Engineer: What surface does this nanobody cover on its target, a CdiI immunity protein domain-containing protein from Nocardioides?

Analyst: A mostly helical patch of aromatic and aliphatic side chains, with several acidic residues around it. Every structure and effect here comes from a computed prediction, not a measurement.

Engineer: The target sequence is MTAASEAEWPALWHLMGAYLHQDFDAFGTIDENIDLFVVDSPDLAPALPSEIDRALRALPTEAALEAFVDDLGCQVRAPDNLTYREWLTRIADRVRAATA

The starting binder is QVQLVESGGGLVQAGGSLRLSCAASGRTDSIIIVGWFRQAPGKEREFVAAISWNGQLTYYADSVKGRFTISRDNAKNTVYLQMNSLKPEDTAVYYCAAKDVPRGPGGGFDPKIYWGQGTQVTVSS

Backbone model:
Amino acid sequence: MTAASEAEWPALWHLMGAYLHQDFDAFGTIDENIDLFVVDSPDLAPALPSEIDRALRALPTEAALEAFVDDLGCQVRAPDNLTYREWLTRIADRVRAATA
Amino acid sequence: QVQLVESGGGLVQAGGSLRLSCAASGRTDSIIIVGWFRQAPGKEREFVAAISWNGQLTYYADSVKGRFTISRDNAKNTVYLQMNSLKPEDTAVYYCAAKDVPRGPGGGFDPKIYWGQGTQVTVSS
Repeated sequence: MTAASEAEWPALWHLMGAYLHQDFDAFGTIDENIDLFVVDSPDLAPALPSEIDRALRALPTEAALEAFVDDLGCQVRAPDNLTYREWLTRIADRVRAATA
Repeated sequence: QVQLVESGGGLVQAGGSLRLSCAASGRTDSIIIVGWFRQAPGKEREFVAAISWNGQLTYYADSVKGRFTISRDNAKNTVYLQMNSLKPEDTAVYYCAAKDVPRGPGGGFDPKIYWGQGTQVTVSS
């Protein structure tokens, strides 16, 4: 069983629990909050894509991914036009590009 | 735990300028972003501009881009909104808000938004 913890998932824990919560859109879009995470967390952000890749391998269903993301503290749902797998992949791609 | 005090509002003619200030005090070590919102009578509160606490990123609503500039003075824990080329539709109560992401009990995060009391901006034609 994959359990959400800061020790196991430090970059995801910070992104989801601190930056992607229900009032995120008061200050900007989801993407703008991801960018804020990257500039605030230079020690964590480079590891985020690898953490996402590992979670996608470990959690084969949308229900498992949604539950895992909720357990990390995220208060944002995947956009209506995306599955959680697609959404997490886009987040990884954005952070990879911003930290390259 | 965070207190925000706005100042600088007032009455100004269309085409004029005002600068709003938001002084943050209390525990500011987990603030990640500060911004300005506004609410006109009978309308919902809307986003105006924001700046990351470290100053590296700024965001603007489309309606104010090119006219308003947000900035931060690190030494004073103060965020400014320079408003130029003011229009009557900019008339509103302007609120400063800060997003704080402190640790909660148990080690997770407990995100909170703190709001100032608001300052009135009135733009006459």

Numbering runs sequentially along each chain, with no antibody scheme, and mutations are always the binder's. Take I32Y with V101M. In CDR1, I32 rests on target Y19 and L36; in CDR3, V101 meets target A18. Would they make the binder better?

Analyst: Probably not; the mutant looks far worse. Y32 adds a hydrogen bond to the target's A18 backbone, and M101 reaches target Y19. Two larger side chains may crowd that spot. The start remains the baseline, our best design so far.

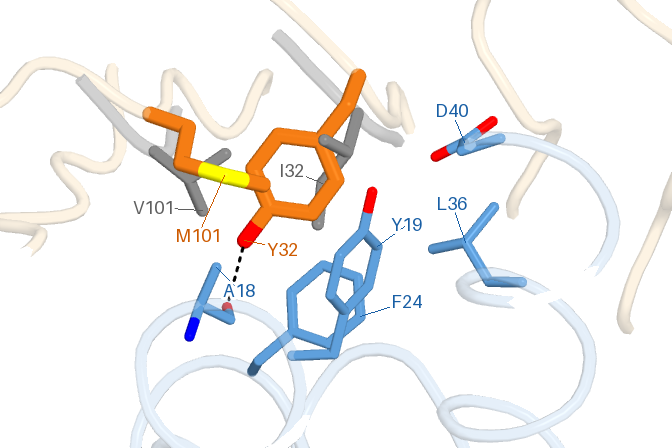
I32Y and V101M near target A18, Y19 and L36, with old side chains gray, new ones orange and target residues blue. Here and below, any dashes link polar atoms that lie close in one sampled model; the text counts only contacts that most of the models share.

Engineer: Y59 in CDR2 lies against target E32 and hydrogen-bonds to its backbone, while G107 in CDR3 grazes target E6 and W13. Would you keep Y59F with G107T or drop it?

Analyst: Either way; predicted binding hardly shifts, so the baseline stays. F59 loses the hydrogen bond, and T107 gains a backbone one to target W13. These may cancel, or neither may matter much.

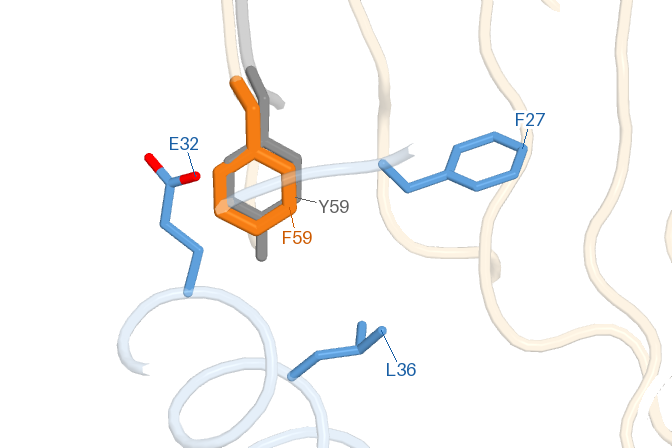
Y59F beside target F27, E32 and L36.

Engineer: Y59K replaces that same tyrosine, and K99M replaces a CDR3 lysine that hydrogen-bonds to target H21 and leans on F27. Quick sanity check: gain, loss, or wash?

Analyst: A predicted gain, and both enter the baseline. K59 forms a salt bridge with target E32 and a hydrogen bond to the F27 backbone. M99 nestles against target F24 and F27, and binder V101, P111 and I113 also reach F24. Plausibly, charge now meets charge and a nonpolar chain meets aromatic rings, though the credit is shared.

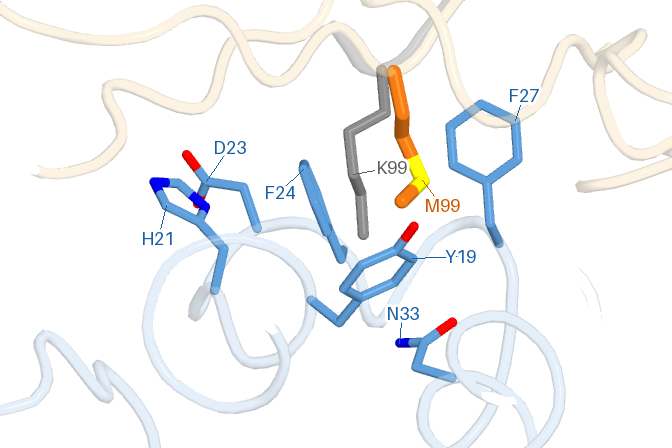
K99M among target H21, F24 and F27.

Engineer: L57 in CDR2 covers target D35 and V39. R103 in CDR3 pairs with target E6 and hydrogen-bonds to H14. Would L57H with R103G help?

Analyst: Probably not; it looks far worse. H57 only skims target L36 and V39, and G103 has no lasting contact. Losing nonpolar packing and a salt bridge together is the likely cost.

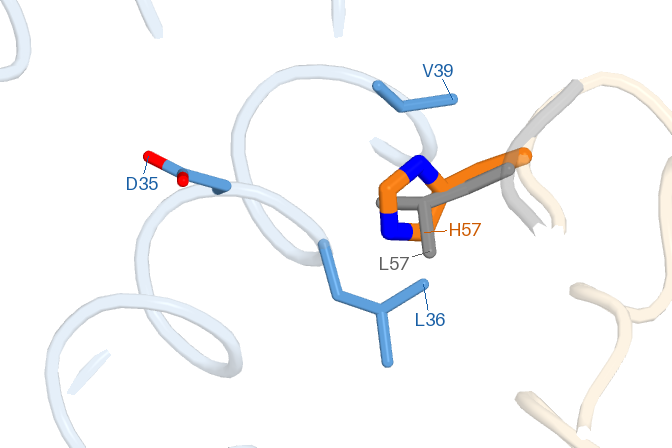
L57H near target D35, L36 and V39.

Engineer: K59 holds target E32 and the F27 backbone, while G108 in CDR3 brushes target W13. Keep or drop K59T with G108D?

Analyst: Drop it; predicted binding suffers. T59 scarcely reaches target E32, and D108 still only brushes W13. Threonine is probably too short and lacks the charge, although the added acid could also contribute.

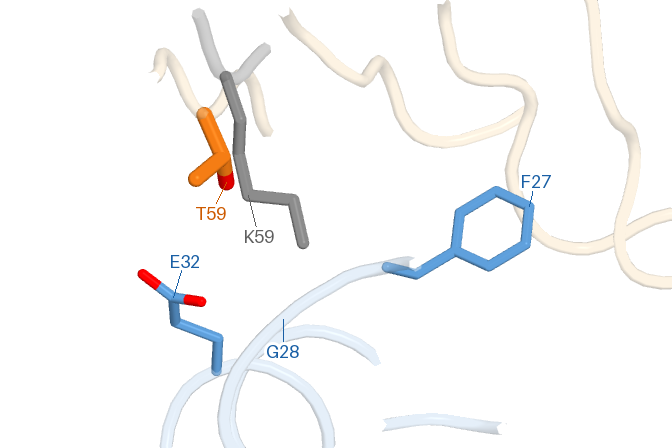
K59T beside target F27, G28 and E32.

Engineer: I32 sits on target Y19 and L36, and D100 in CDR3 grazes target F24. I32L with D100N: gain, loss, or wash?

Analyst: A predicted loss. L32 trades target L36 for F24, N100 makes no stable contact, and binder V101, P111 and I113 all leave F24. Even conservative mutations can apparently unsettle the neighbouring packing.

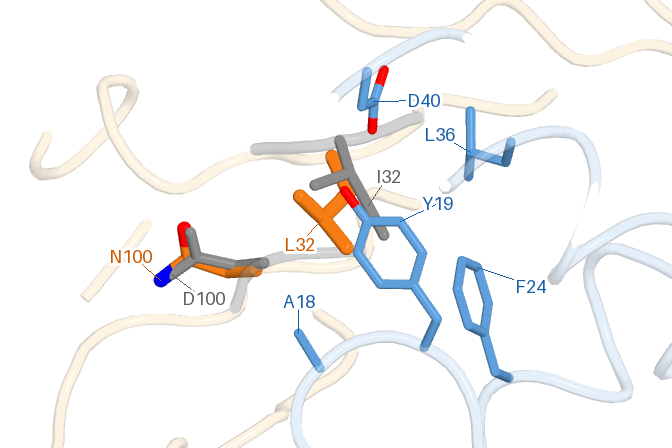
I32L and D100N near target Y19, F24 and L36.

Engineer: I33 in CDR1 touches target F27 and L36, and A98 in CDR3 just reaches F27. Would I33M with A98V improve the binder?

Analyst: Probably, yes, and both join the baseline. Their own contacts stay the same, while binder P111 gains target A18. A subtly better fit of the loops is possible, but the contacts explain little.

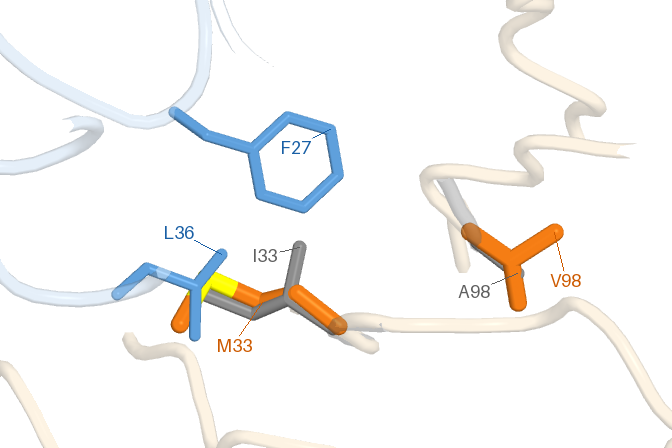
I33M and A98V beside target F27 and L36.

Engineer: M33 lies on target F27 and L36, and M99 on target F24 and F27. Would you keep the reversions M33I and M99K?

Analyst: Drop them; binding is expected to suffer. I33 has the same partners, while K99 exchanges target F24 for H21 and hydrogen-bonds to N33. Binder K59 and A97 lose their contacts with target F27. At least one methionine seems useful, perhaps because lysine suits this aromatic patch less well.

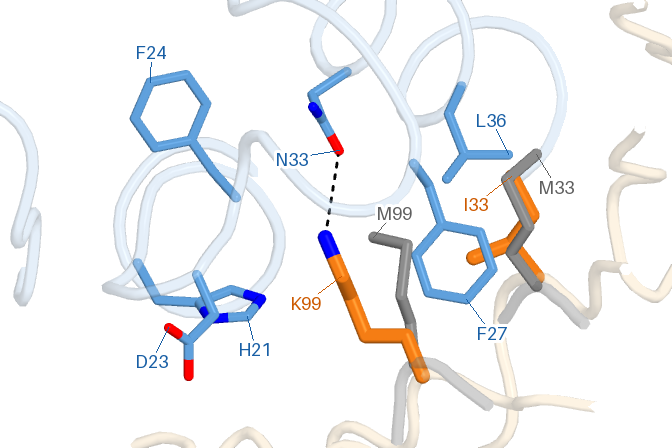
M99K and M33I among target H21, F24, F27 and L36.

Engineer: N54 in CDR2 skims target V39 and D40. P111 in CDR3 fits against target A18, H21 and F24, with a backbone hydrogen bond to H21. What's your call on N54H with P111L?

Analyst: A large predicted loss. H54 only skims target D40. L111 touches target H21 and D23 but gives up A18, F24 and the hydrogen bond. Proline's ring may hold the loop in shape.

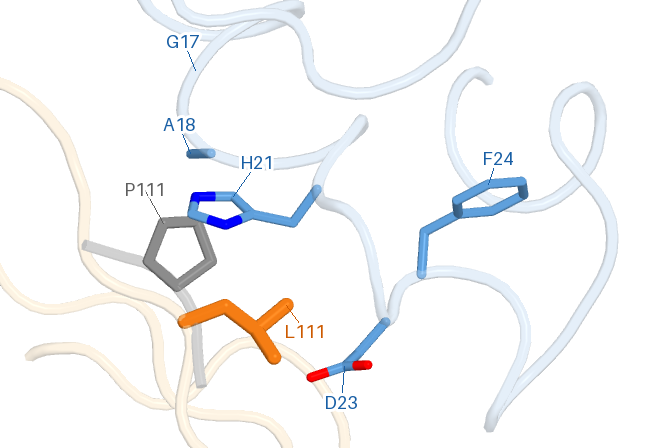
P111L near target A18, H21, D23 and F24.

Engineer: K59 bridges to target E32, and F109 in CDR3 spreads over target W13, H14, G17 and A18. Would K59S with F109K be better?

Analyst: Probably not; it looks far worse, and no reliable bound arrangement emerges. Removing a salt bridge while putting charge where a ring lay could explain that, but there are no contacts to check.

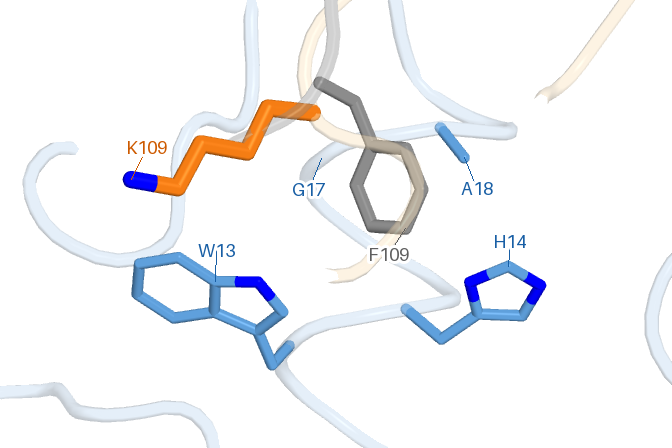
F109K with target W13, H14, G17 and A18.

Engineer: G35 in CDR1 lies just within reach of target F27, and V101 touches target A18 and F24. Keep or drop G35R with V101F?

Analyst: Drop it; predicted binding falls sharply, and the binder's placement is uncertain. Both mutations add bulk, possibly more than these sites can hold.

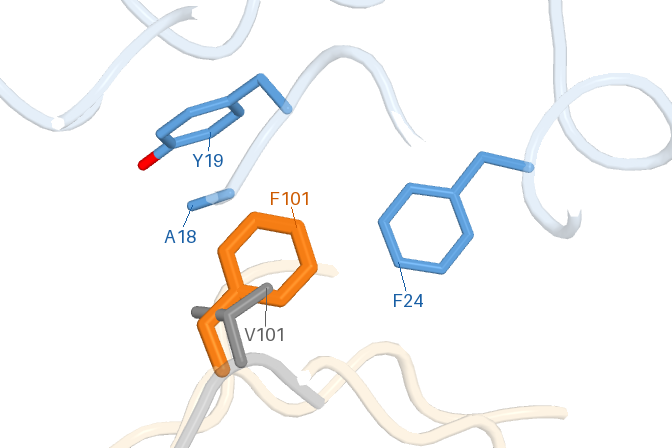
V101F with target A18, Y19 and F24.

Engineer: Q56 in CDR2 rests on target V39, and P111 on target A18, H21 and F24. Q56W with P111V: gain, loss, or wash?

Analyst: A large loss in the prediction. Both keep their packing partners, but V111 lacks the backbone hydrogen bond, and binder V101 and I113 leave target F24. That again suggests proline organizes the loop, though tryptophan may share the blame.

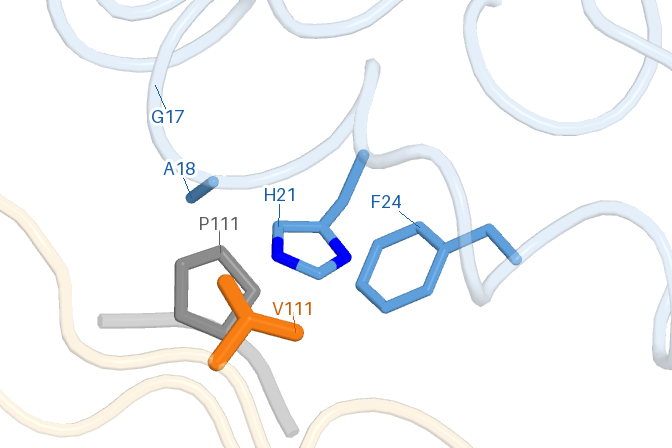
P111V beside target A18, H21 and F24.

Engineer: K59 binds target E32 and the F27 backbone in the model, while V98 grazes F27. Would reverting both, K59Y with V98A, help?

Analyst: Probably not; it looks far worse. Y59 returns to the target's E32 backbone without a salt bridge, and A98 still grazes F27. Binder P111 loses target A18 and its hydrogen bond to H21. The methionines evidently need K59, V98 or both alongside them.

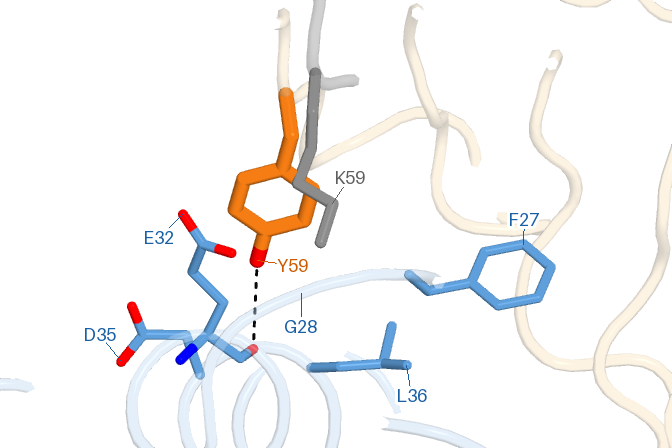
K59Y near target F27, E32 and L36.

Engineer: L57 lies across target D35 and V39, and V101 across target A18 and F24. Would you keep L57R with V101F?

Analyst: Drop it; binding is predicted to suffer badly, with no trustworthy placement. V101F appears in both mutants that contain it with this same result, which casts suspicion on the ring without clearing the arginine.

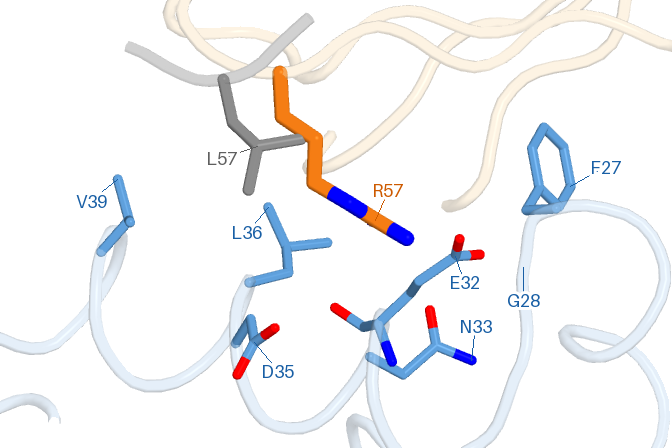
L57R with target D35, L36 and V39.

Engineer: I32S and V101A shrink the residues touching target Y19 and L36, and A18 and F24, respectively. Gain, loss, or wash?

Analyst: A modelled loss. S32 leaves target Y19 and hydrogen-bonds to D40, while A101 swaps target F24 for Y19. Binder R103 loses its salt bridge, and F109 slips off target W13 and H14. Smaller side chains may let the binder shift.

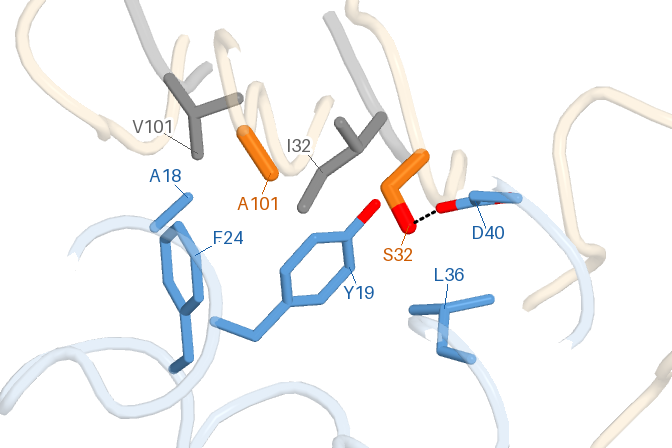
I32S and V101A among target A18, Y19, F24 and D40.

Engineer: I32 contacts target Y19 and L36, and F109 covers the target's W13 to A18 stretch. Would I32E with F109W make it better?

Analyst: Probably not; it looks far worse. The new glutamate hydrogen-bonds to target Y19 but sits close to the negatively charged D40. W109 keeps the same partners, so repulsion is the more visible explanation, though the larger ring may matter too.

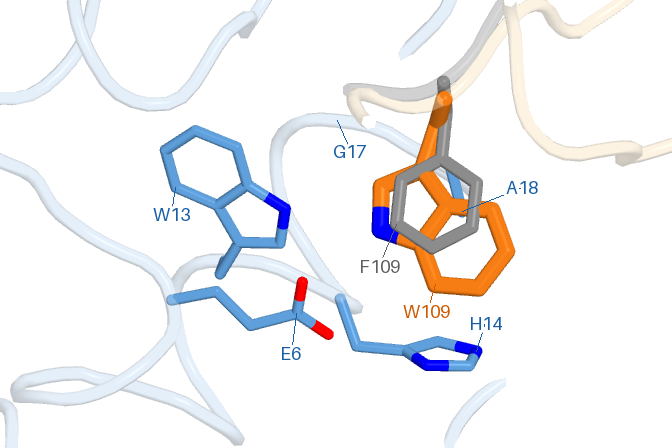
F109W against target W13, H14, G17 and A18.

Engineer: Q56 meets target V39, and M99 meets target F24 and F27. Keep or drop Q56A with M99Y?

Analyst: Drop it; predicted binding is far weaker. A56 hardly reaches target V39. Y99 adds target H21 and a hydrogen bond to the A18 backbone, but binder A97, V101 and P111 each lose a contact. The rigid ring may displace neighbours that flexible methionine accommodates.

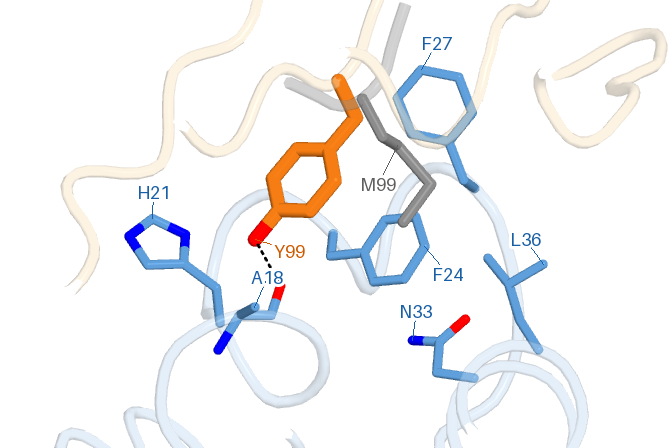
M99Y among target A18, H21, F24 and F27.

Engineer: S52 in CDR2 skims target L36 and D40, and F109 lies on target W13, H14, G17 and A18. Where does S52E with F109P land?

Analyst: It's a large predicted loss. E52 only brushes target L36 and V39, and P109 gives up W13 and H14. Proline probably covers too little of the helix, and another acid near this acidic edge may not help.

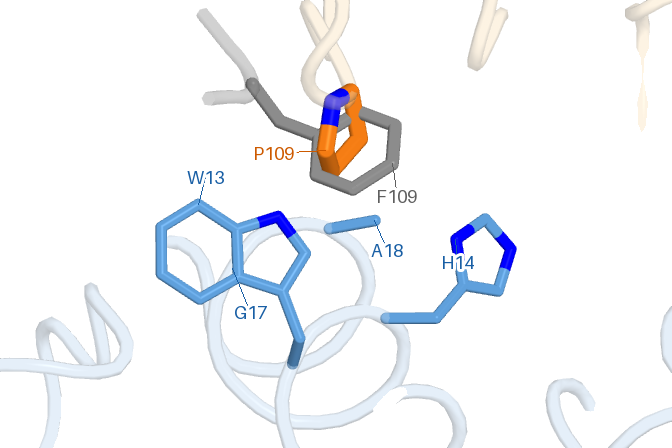
F109P beside target W13, H14, G17 and A18.

Engineer: Which design comes out best overall?

Analyst: The one carrying I33M, Y59K, A98V and K99M, predicted to be far better than the start, with a confidently modelled interface. Its sequence is QVQLVESGGGLVQAGGSLRLSCAASGRTDSIIMVGWFRQAPGKEREFVAAISWNGQLTKYADSVKGRFTISRDNAKNTVYLQMNSLKPEDTAVYYCAVMDVPRGPGGGFDPKIYWGQGTQVTVSS

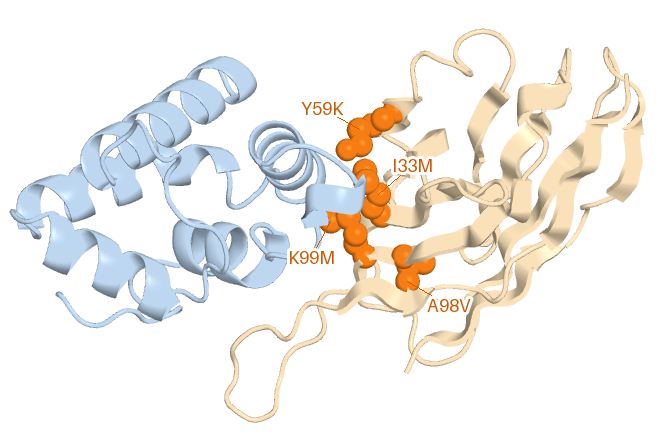
The final complex, with the target pale blue, the binder pale orange and side chains that differ from the start as orange spheres.

Engineer: So what does this target want from a binder?

Analyst: The predictions favor nonpolar cover over target F24, F27 and L36, supplied by binder I32, M33, F37, M99, V101 and I113, with V98 alongside. They favor phenylalanine at 109 against the target's W13 to A18 stretch, proline at 111 by target H21, and leucine at 57 on target V39. At the edges, they favor the positive K59 and R103 facing target E32 and E6.

They disfavor extra bulk at binder 32, 99 and 101, shrinking 32 and 101 together, charge at 99 or 109, and acids near target D40. New hydrogen bonds repeatedly fail to make up for disturbed packing. Since the mutations come in pairs, each preference for a single position remains an inference.